Biochemist: The target is a DUF2384 domain-containing protein: MTVGSGEVAKVLGLGRNGPIESGLDLAEALEKGFPVAALDRVCRLIAPGDPAFRGHVIARATLARRKRQNRLTTEESERVERLARLWAFALDVWGDDEAARRFLSEPHPLLRGRRPLDVARTDVGAHTVEEILGRLKYGTAA

The starting minibinder is: ERGREREREERRELAEEDFPRIYQLEIELVELQDRLDPARGSGDEAAVRELERQIDQVQRELKELIERLAEYRRQ

In silico complex, binder last:
């Protein structure tokens, strides 16, 4: 069990054109492409002290081109949604921004010493990190 | 002033100890849960009850440590 689409939408700063309350609402927003600001919000939450982090999510040259349209592609938005979902869940589990950031950025023994953010570069990896968070929250994998 | 600095250092040291303990307990939880499925499949109800008790105990300690960590960081 993870966090709801409304919580993810809050992390992303979505809702200017109507509330995001369901999984379908979020999917439709993702298909249109998130505003570039959603990337900035997620990066400030996850890695406020690392200005290079944004470039690891979306390359700097690519992002410069997106500013004219002020929208990410669907594929880029999927990466940002994944990070927002992990942030929301980590914060829900740990109850503290710094603890959530530490969890996401430091090596984890159940990830063979890899960092959760590194493992979550794929959707399957993100689900593996969510299983860890679910176990911490509920005693079972989410 | 010096008393407040010492208190801050002690709280930080406790938080640093809590992370390794949380990860150790998470490993134990995974190991207990891995044993639970075979015990259920074999019908060993006594083993299932004991594993469930141990899992509950580990989960309670994890919850307490995570809540304590969150309280320390907000202070």
């Amino acid at each position: 069990m993870t966090v709801g689409s409304g919580e993810v939408a809050k992390v992303l700063g979505l809702g200017r054109n109507g509330p995001i309350e369901s999984g379908l609402d979020l999917a439709e927003a993702l298909e249109k492409g998130f505003p570039v600001a959603a990337l900035d919000r997620v990066c400030r939450l996850i890695a406020p002290g690392d200005p290079a982090f944004r470039g690891h999510v979306i390359a700097r040259a690519t992002l410069a081109r997106r500013k004219r349209q002020n929208r990410l592609t669907t594929e880029e938005s999927e990466r940002v949604e994944r990070l927002a979902r992990l942030w929301a869940f980590a914060l829900d589990v740990w109850g503290d921004d710094e603890a959530a950031r530490r969890f996401l950025s430091e090596p984890h023994p159940l990830l063979r010493g890899r960092r959760p953010l590194d493992v979550a570069r794929t959707d399957v990896g993100a689900h593996t990190v969510e299983e860890i968070l679910g176990r911490l929250k509920y005693g079972t994998a989410a | 002033e010096r008393g407040r600095e010492r208190e801050r250092e002690e709280r930080r040291e406790l938080a640093e100890e809590d992370f390794p303990r949380i990860y150790q307990l998470e490993i134990e939880l995974v190991e207990l849960q891995d044993r639970l499925d075979p015990a259920r499949g074999s019908g060993d109800e006594a083993a299932v009850r004991e594993l469930e008790r141990q899992i509950d105990q580990v989960q309670r300690e994890l919850k307490e440590l995570i809540e304590r960590l969150a309280e320390y960081r907000r202070q």

Structural biologist: All structures and binding effects here are model predictions, so experiments might show something different.

Biochemist: What happens with L69I and R73Y, in the binder's second helix?

Structural biologist: L69 only grazes target W94. R73 lies against target D96 and E98, salt-bridging D96 but sitting near the positive R102. The mutant is predicted to bind far more tightly and becomes the current lead. I69 packs against W94, and Y73 covers D96, E98 and A99. Better packing and less charge repulsion may both help, though neither swap is tested alone.

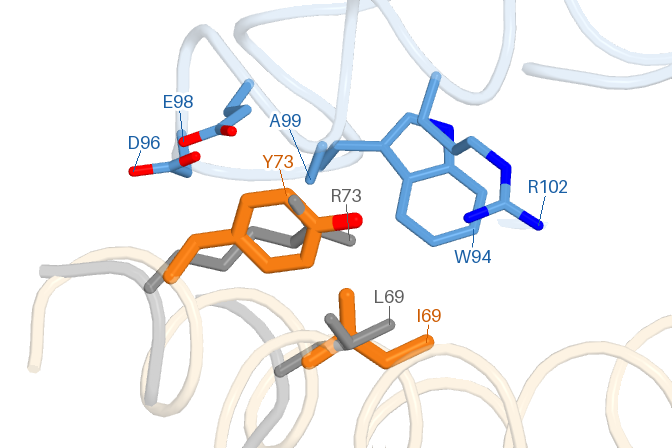
R73Y and L69I, with old side chains gray, new ones orange, and target W94, D96, E98, A99 and R102 blue. Only one of the repeated predictions is pictured each time, with dashes for its possible hydrogen bonds; only those that persist from model to model count as bonds in the text.

Biochemist: And I27Y with Q33Y, in the first helix?

Structural biologist: I27 brushes target loop residues P109 and L110, while Q33 rests on target T140. The pair is predicted to be strongly deleterious. The tyrosines hydrogen-bond to the target backbone at P109 and G139, respectively, but binder L29 loses target R135, and binder Q59 loses its bond to target L136. The rings may displace useful neighbours.

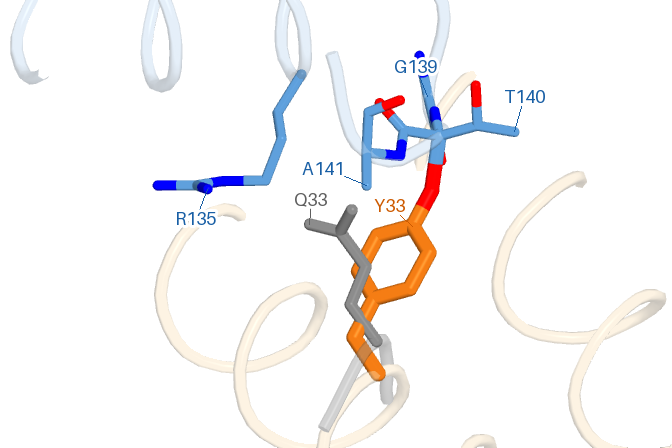
Q33Y beside target R135, G139 and T140.

Biochemist: What about L29F?

Structural biologist: L29, in the first helix, sits against target R135 and G139. This mutant is expected to be a much weaker binder. F29 also reaches target T140, but binder Q33 loses that contact, and binder Q59 loses target K137 and Y138, which suggests crowding.

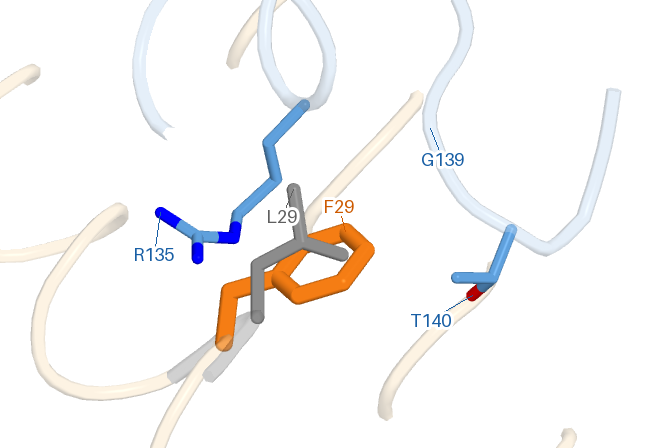
L29F with target R135, G139 and T140.

Biochemist: How do E26D and I27L fare?

Structural biologist: E26, in the first helix, hydrogen-bonds to target H108 and touches L136; I27 skims P109 and L110. The swaps are predicted to be very damaging. No reliable binding arrangement emerges, so it is only a guess that aspartate is too short to reach H108.

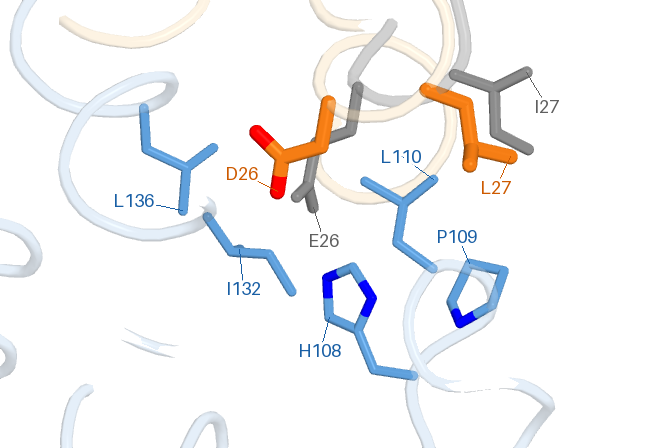
E26D and I27L overlaid on the lead's pose, near target H108, P109, L110 and L136.

Biochemist: And E26F with Q33S?

Structural biologist: These replace the binder's hydrogen-bond partner for target H108 and its contact with T140. The mutant is predicted to bind far more weakly, again with an uncertain placement. Phenylalanine cannot make glutamate's hydrogen bond, though the serine could also contribute.

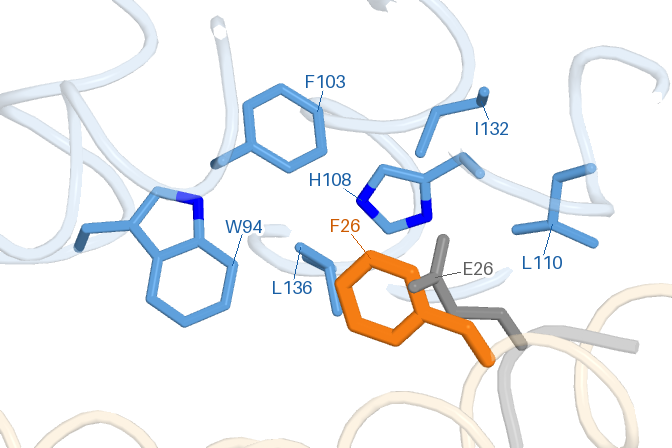
E26F among target W94, H108, L110 and L136.

Biochemist: What do I27L and Q59T do?

Structural biologist: I27 lightly touches target P109 and L110. Q59, in the second helix, hydrogen-bonds to the target backbone at L136 and K137 and lies against Y138 and G139. The mutant is predicted to bind more weakly. L27 settles on L110, but T59 keeps only G139, probably lacking the reach for those backbone bonds.

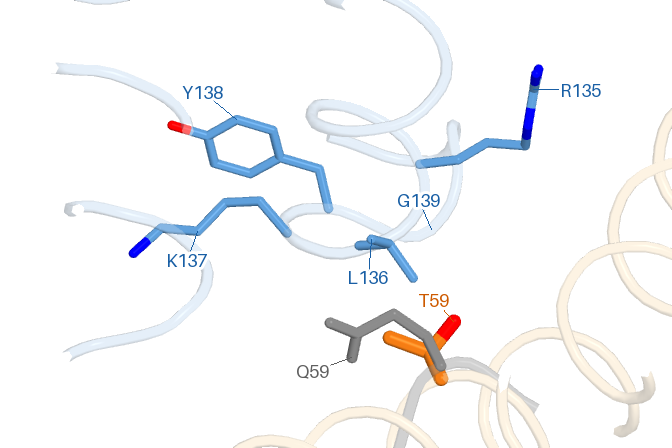
Q59T beside target L136, K137, Y138 and G139.

Biochemist: And Q59H?

Structural biologist: It replaces the same glutamine, bonded to target L136 and K137 at the end of a helix. The swap is predicted to be strongly deleterious. H59 touches only target G139, which binder L29 loses. New contacts from binder I27 and Q33 apparently cannot offset the backbone bonds missing in this mutant.

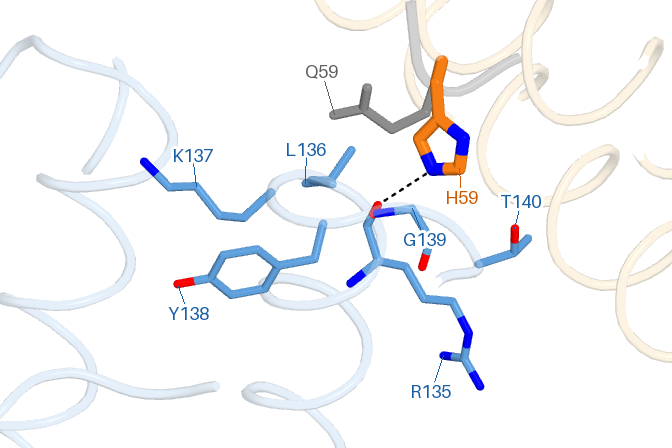
Q59H with target L136, K137, Y138 and G139.

Biochemist: How about L29Y?

Structural biologist: The leucine contacts target R135 and G139. With tyrosine, the design is expected to be a far weaker binder. Y29 keeps only R135, binder Q33 leaves target T140, and binder Q59 loses its backbone bonds. As with phenylalanine, a ring seems too bulky here.

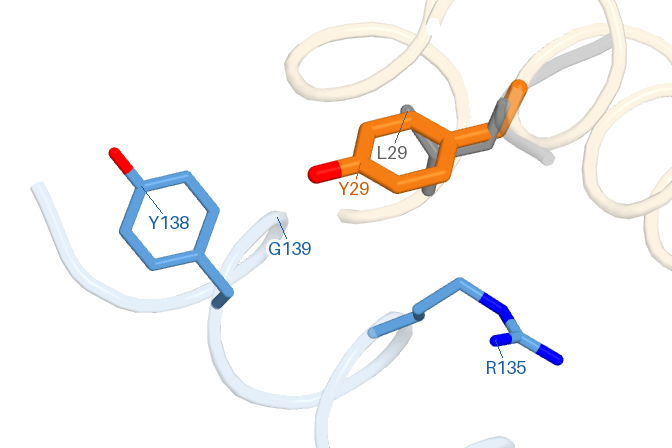
L29Y near target R135, Y138 and G139.

Biochemist: What does A70R do?

Structural biologist: A70, in the second helix, just brushes target W94, G95 and D96. The swap is predicted to be highly damaging. R70 touches target V93 and hydrogen-bonds with W94 and L136, but the binder sits differently, perhaps because the original arrangement has no room for arginine.

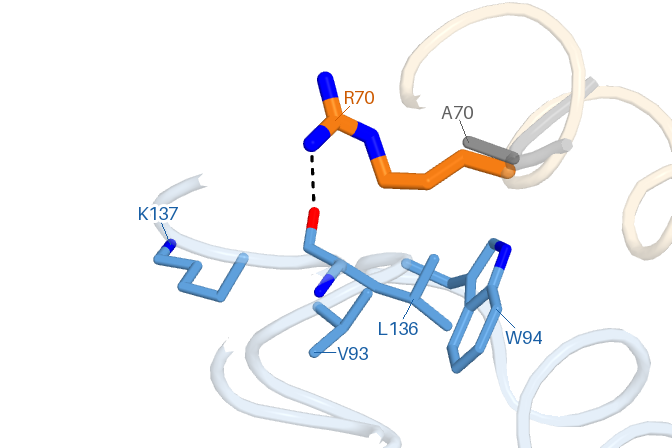
A70R with the old binder overlaid on the new pose, beside target V93, W94 and L136.

Biochemist: And E16D with I66F?

Structural biologist: E16, in the first helix, salt-bridges target R102. I66, in the second, nestles against the target's hydrophobic V93, W94 and L136. The mutant is predicted to bind much more weakly, and the model cannot place it reliably. A shortened acid, an oversized ring or both could be responsible.

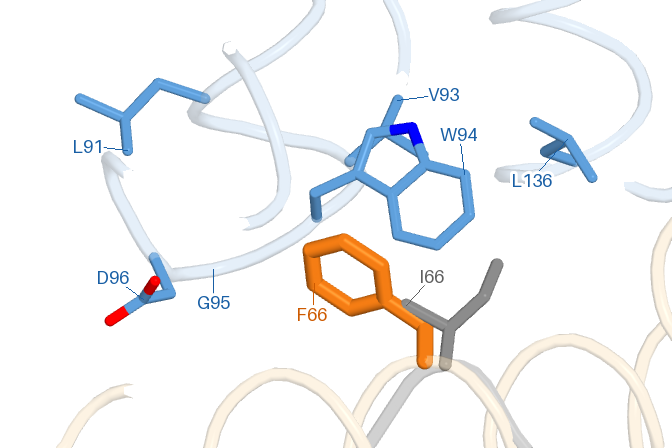
I66F overlaid on the lead's pose, near target V93, W94 and L136.

Biochemist: What about P20R with Q59H?

Structural biologist: P20, in the first helix, has no lasting target contact, while Q59 bonds to the backbone of target L136 and K137. The pair is predicted to be advantageous, and both swaps enter the current lead. H59 hydrogen-bonds to the target backbone at L136, K137 and G139. Since Q59H alone fares badly, P20R makes the difference, yet R20 has no persistent target contact to explain it. Removing proline may regularize the helix and help position the histidine.

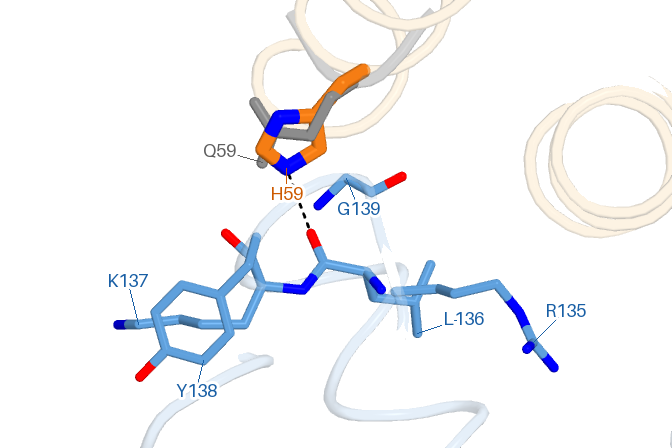
Q59H alongside target L136, K137, Y138 and G139.

Biochemist: How does A70Y fare?

Structural biologist: The alanine makes only glancing contact with target W94, G95 and D96. Tyrosine is predicted to be severely deleterious, leaving no dependable pose. Together with the arginine result, this suggests that the position needs a small residue.

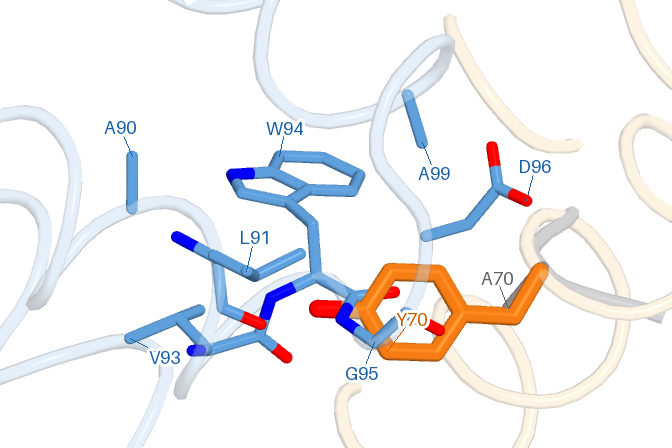
A70Y overlaid on the lead's pose, by target W94, G95 and D96.

Biochemist: And F19W with E26D?

Structural biologist: F19, in the first helix, lies against target W94 and R102, and E26 bonds to target H108. The mutant is expected to be a much weaker binder. It docks differently, with W19 among target F103, H108, P109, L110, I132 and L136, and D26 salt-bridging R135. Tryptophan seems to take over glutamate's site, though the two effects cannot be separated.

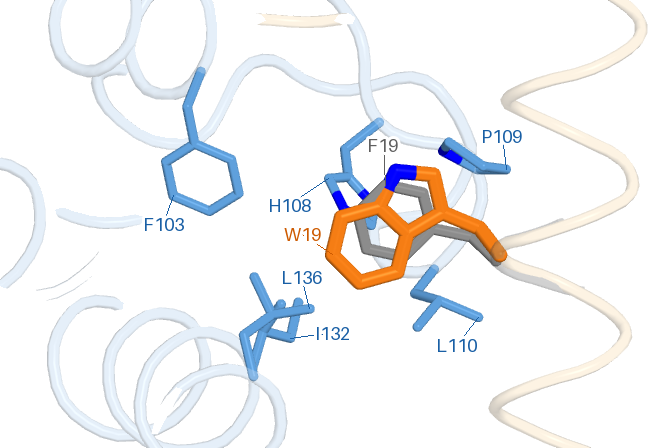
F19W with the old binder overlaid on the new pose, among target F103, H108, L110 and L136.

Biochemist: What about F19Q?

Structural biologist: This removes the ring lying on target W94 and R102. The swap is predicted to be beneficial and joins the current lead. Q19 hydrogen-bonds to R102. Binder Y23 gains a bond to the target's P107 backbone, while binder I69 and Y73 pick up packing on W94 and R102, respectively. A polar partner probably suits that arginine better.

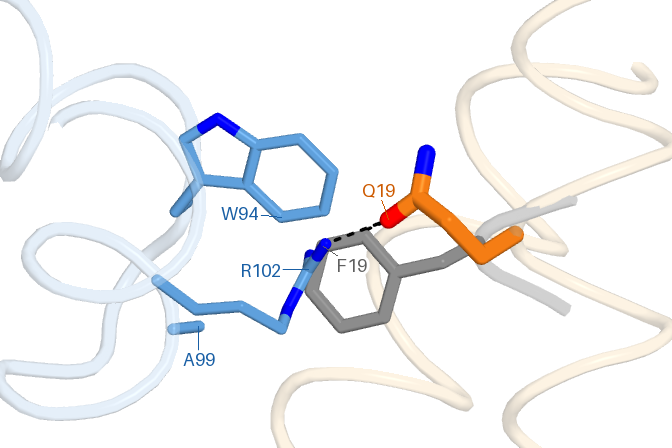
F19Q beside target W94, A99 and R102.

Biochemist: And Q33E with I55M?

Structural biologist: Q33 rests on target T140, and I55, in the second helix, grazes target G139. The pair is predicted to be neutral, so the current lead stays. E33 salt-bridges target R135, while M55 remains at the fringe of G139.

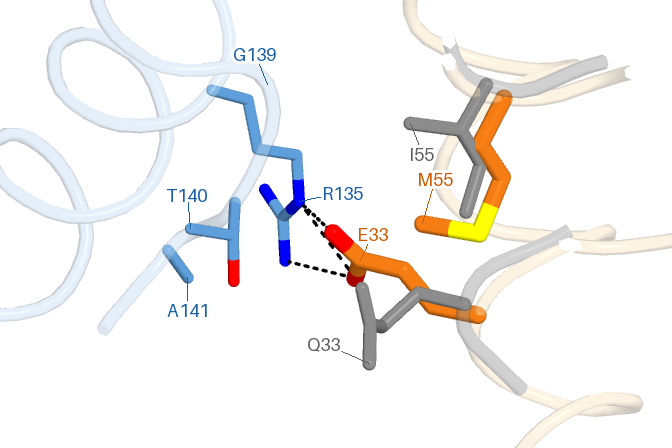
Q33E and I55M near target R135, G139 and T140.

Biochemist: What does Q33E do alone?

Structural biologist: Again the glutamine starts on target T140. The swap is predicted to be tolerated, without a clear gain, and is not kept. E33 lies against target R135 and forms the salt bridge, which may merely repay the lost contact and the cost of taking charges out of water.

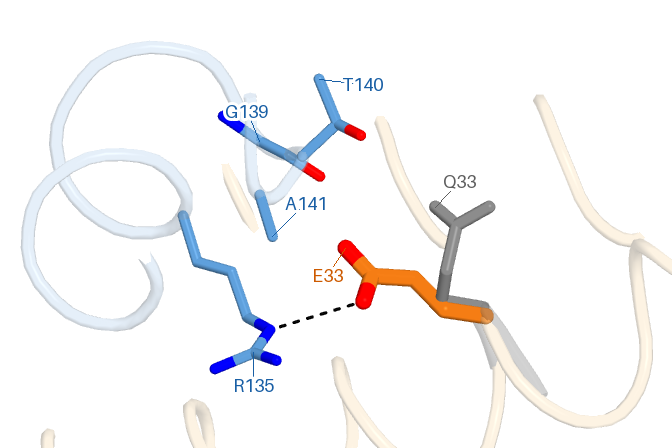
Q33E with target R135, G139 and T140.

Biochemist: How about E26L and I27V?

Structural biologist: E26 bonds to target H108 and touches L136, while I27 now rests on target P109. The mutant is predicted to bind far more weakly. L26 contacts target L110 and L136, and V27 contacts P109 and L110, but the H108 bond disappears, as does binder Y23's bond to P107. Hydrophobic packing seems a poor substitute for those polar links.

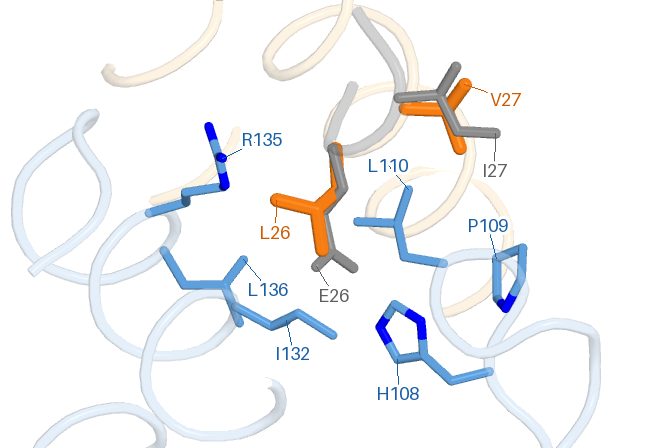
E26L and I27V among target H108, P109, L110 and L136.

Biochemist: And Y23D with Q33E?

Structural biologist: Y23, in the first helix, lies on target H108 and P109 and bonds to the P107 backbone; Q33 touches target T140. The pair is predicted to be very damaging, with no trustworthy placement. Because Q33E alone is neutral, Y23D is the likely cause, presumably through loss of the ring's fit against that loop.

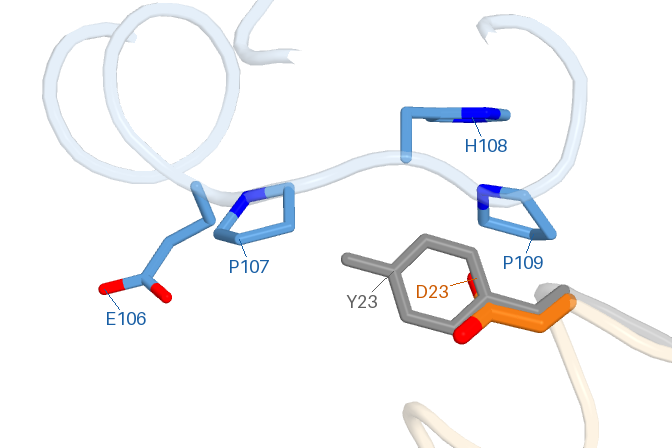
Y23D overlaid on the lead's pose, near target E106, P107, H108 and P109.

Biochemist: What happens with K63R?

Structural biologist: K63, in the second helix, makes no consistent target contact. The swap is predicted to be neutral and is not adopted. R63 hydrogen-bonds to the target backbone at V93 and L136, but repulsion from nearby target K137 may cancel the benefit.

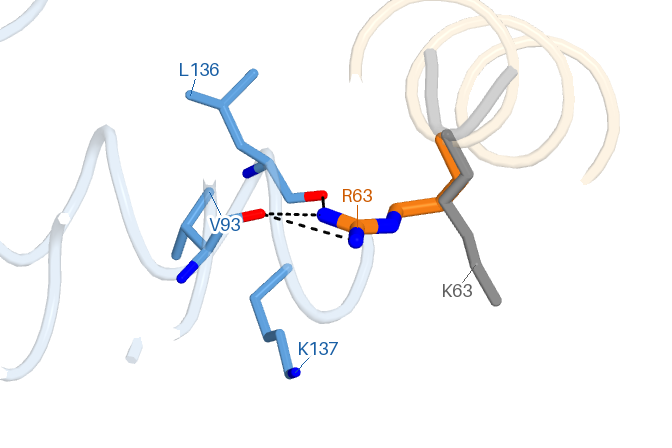
K63R beside target V93, L136 and K137.

Biochemist: Which design comes out best overall?

Structural biologist: The one carrying F19Q, P20R, Q59H, L69I and R73Y, which is predicted to bind far more tightly than the start: ERGREREREERRELAEEDQRRIYQLEIELVELQDRLDPARGSGDEAAVRELERQIDQVHRELKELIERIAEYYRQ

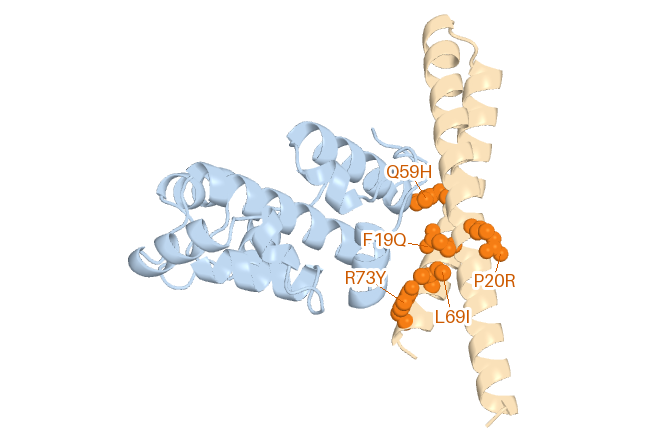
The whole final complex, with the target pale blue, the binder pale orange and side chains that differ from the start as orange spheres.

Biochemist: So what does this target want from a binder?

Structural biologist: On the binder's first helix, the predictions favor tyrosine at 23 and glutamate at 26 against the target's H108 loop, glutamine at 19 for target R102, and leucine at 29 beside target R135. Aliphatic binder residues I22, L62, I66 and I69 cover target W94 and L136. Position 59 should hydrogen-bond to the target backbone around L136 to G139, which histidine does here only alongside R20. Tyrosine at 73, introduced together with I69, suits the surface around target A99 and R102.

The predictions argue against rings at binder position 29 and large residues at 70. Every mutant replacing E26 or Y23 also fares badly, although each carries a second swap. Extra contacts alone are a poor guide, since they bring no predicted gain when they displace existing hydrogen bonds or shift the whole binder.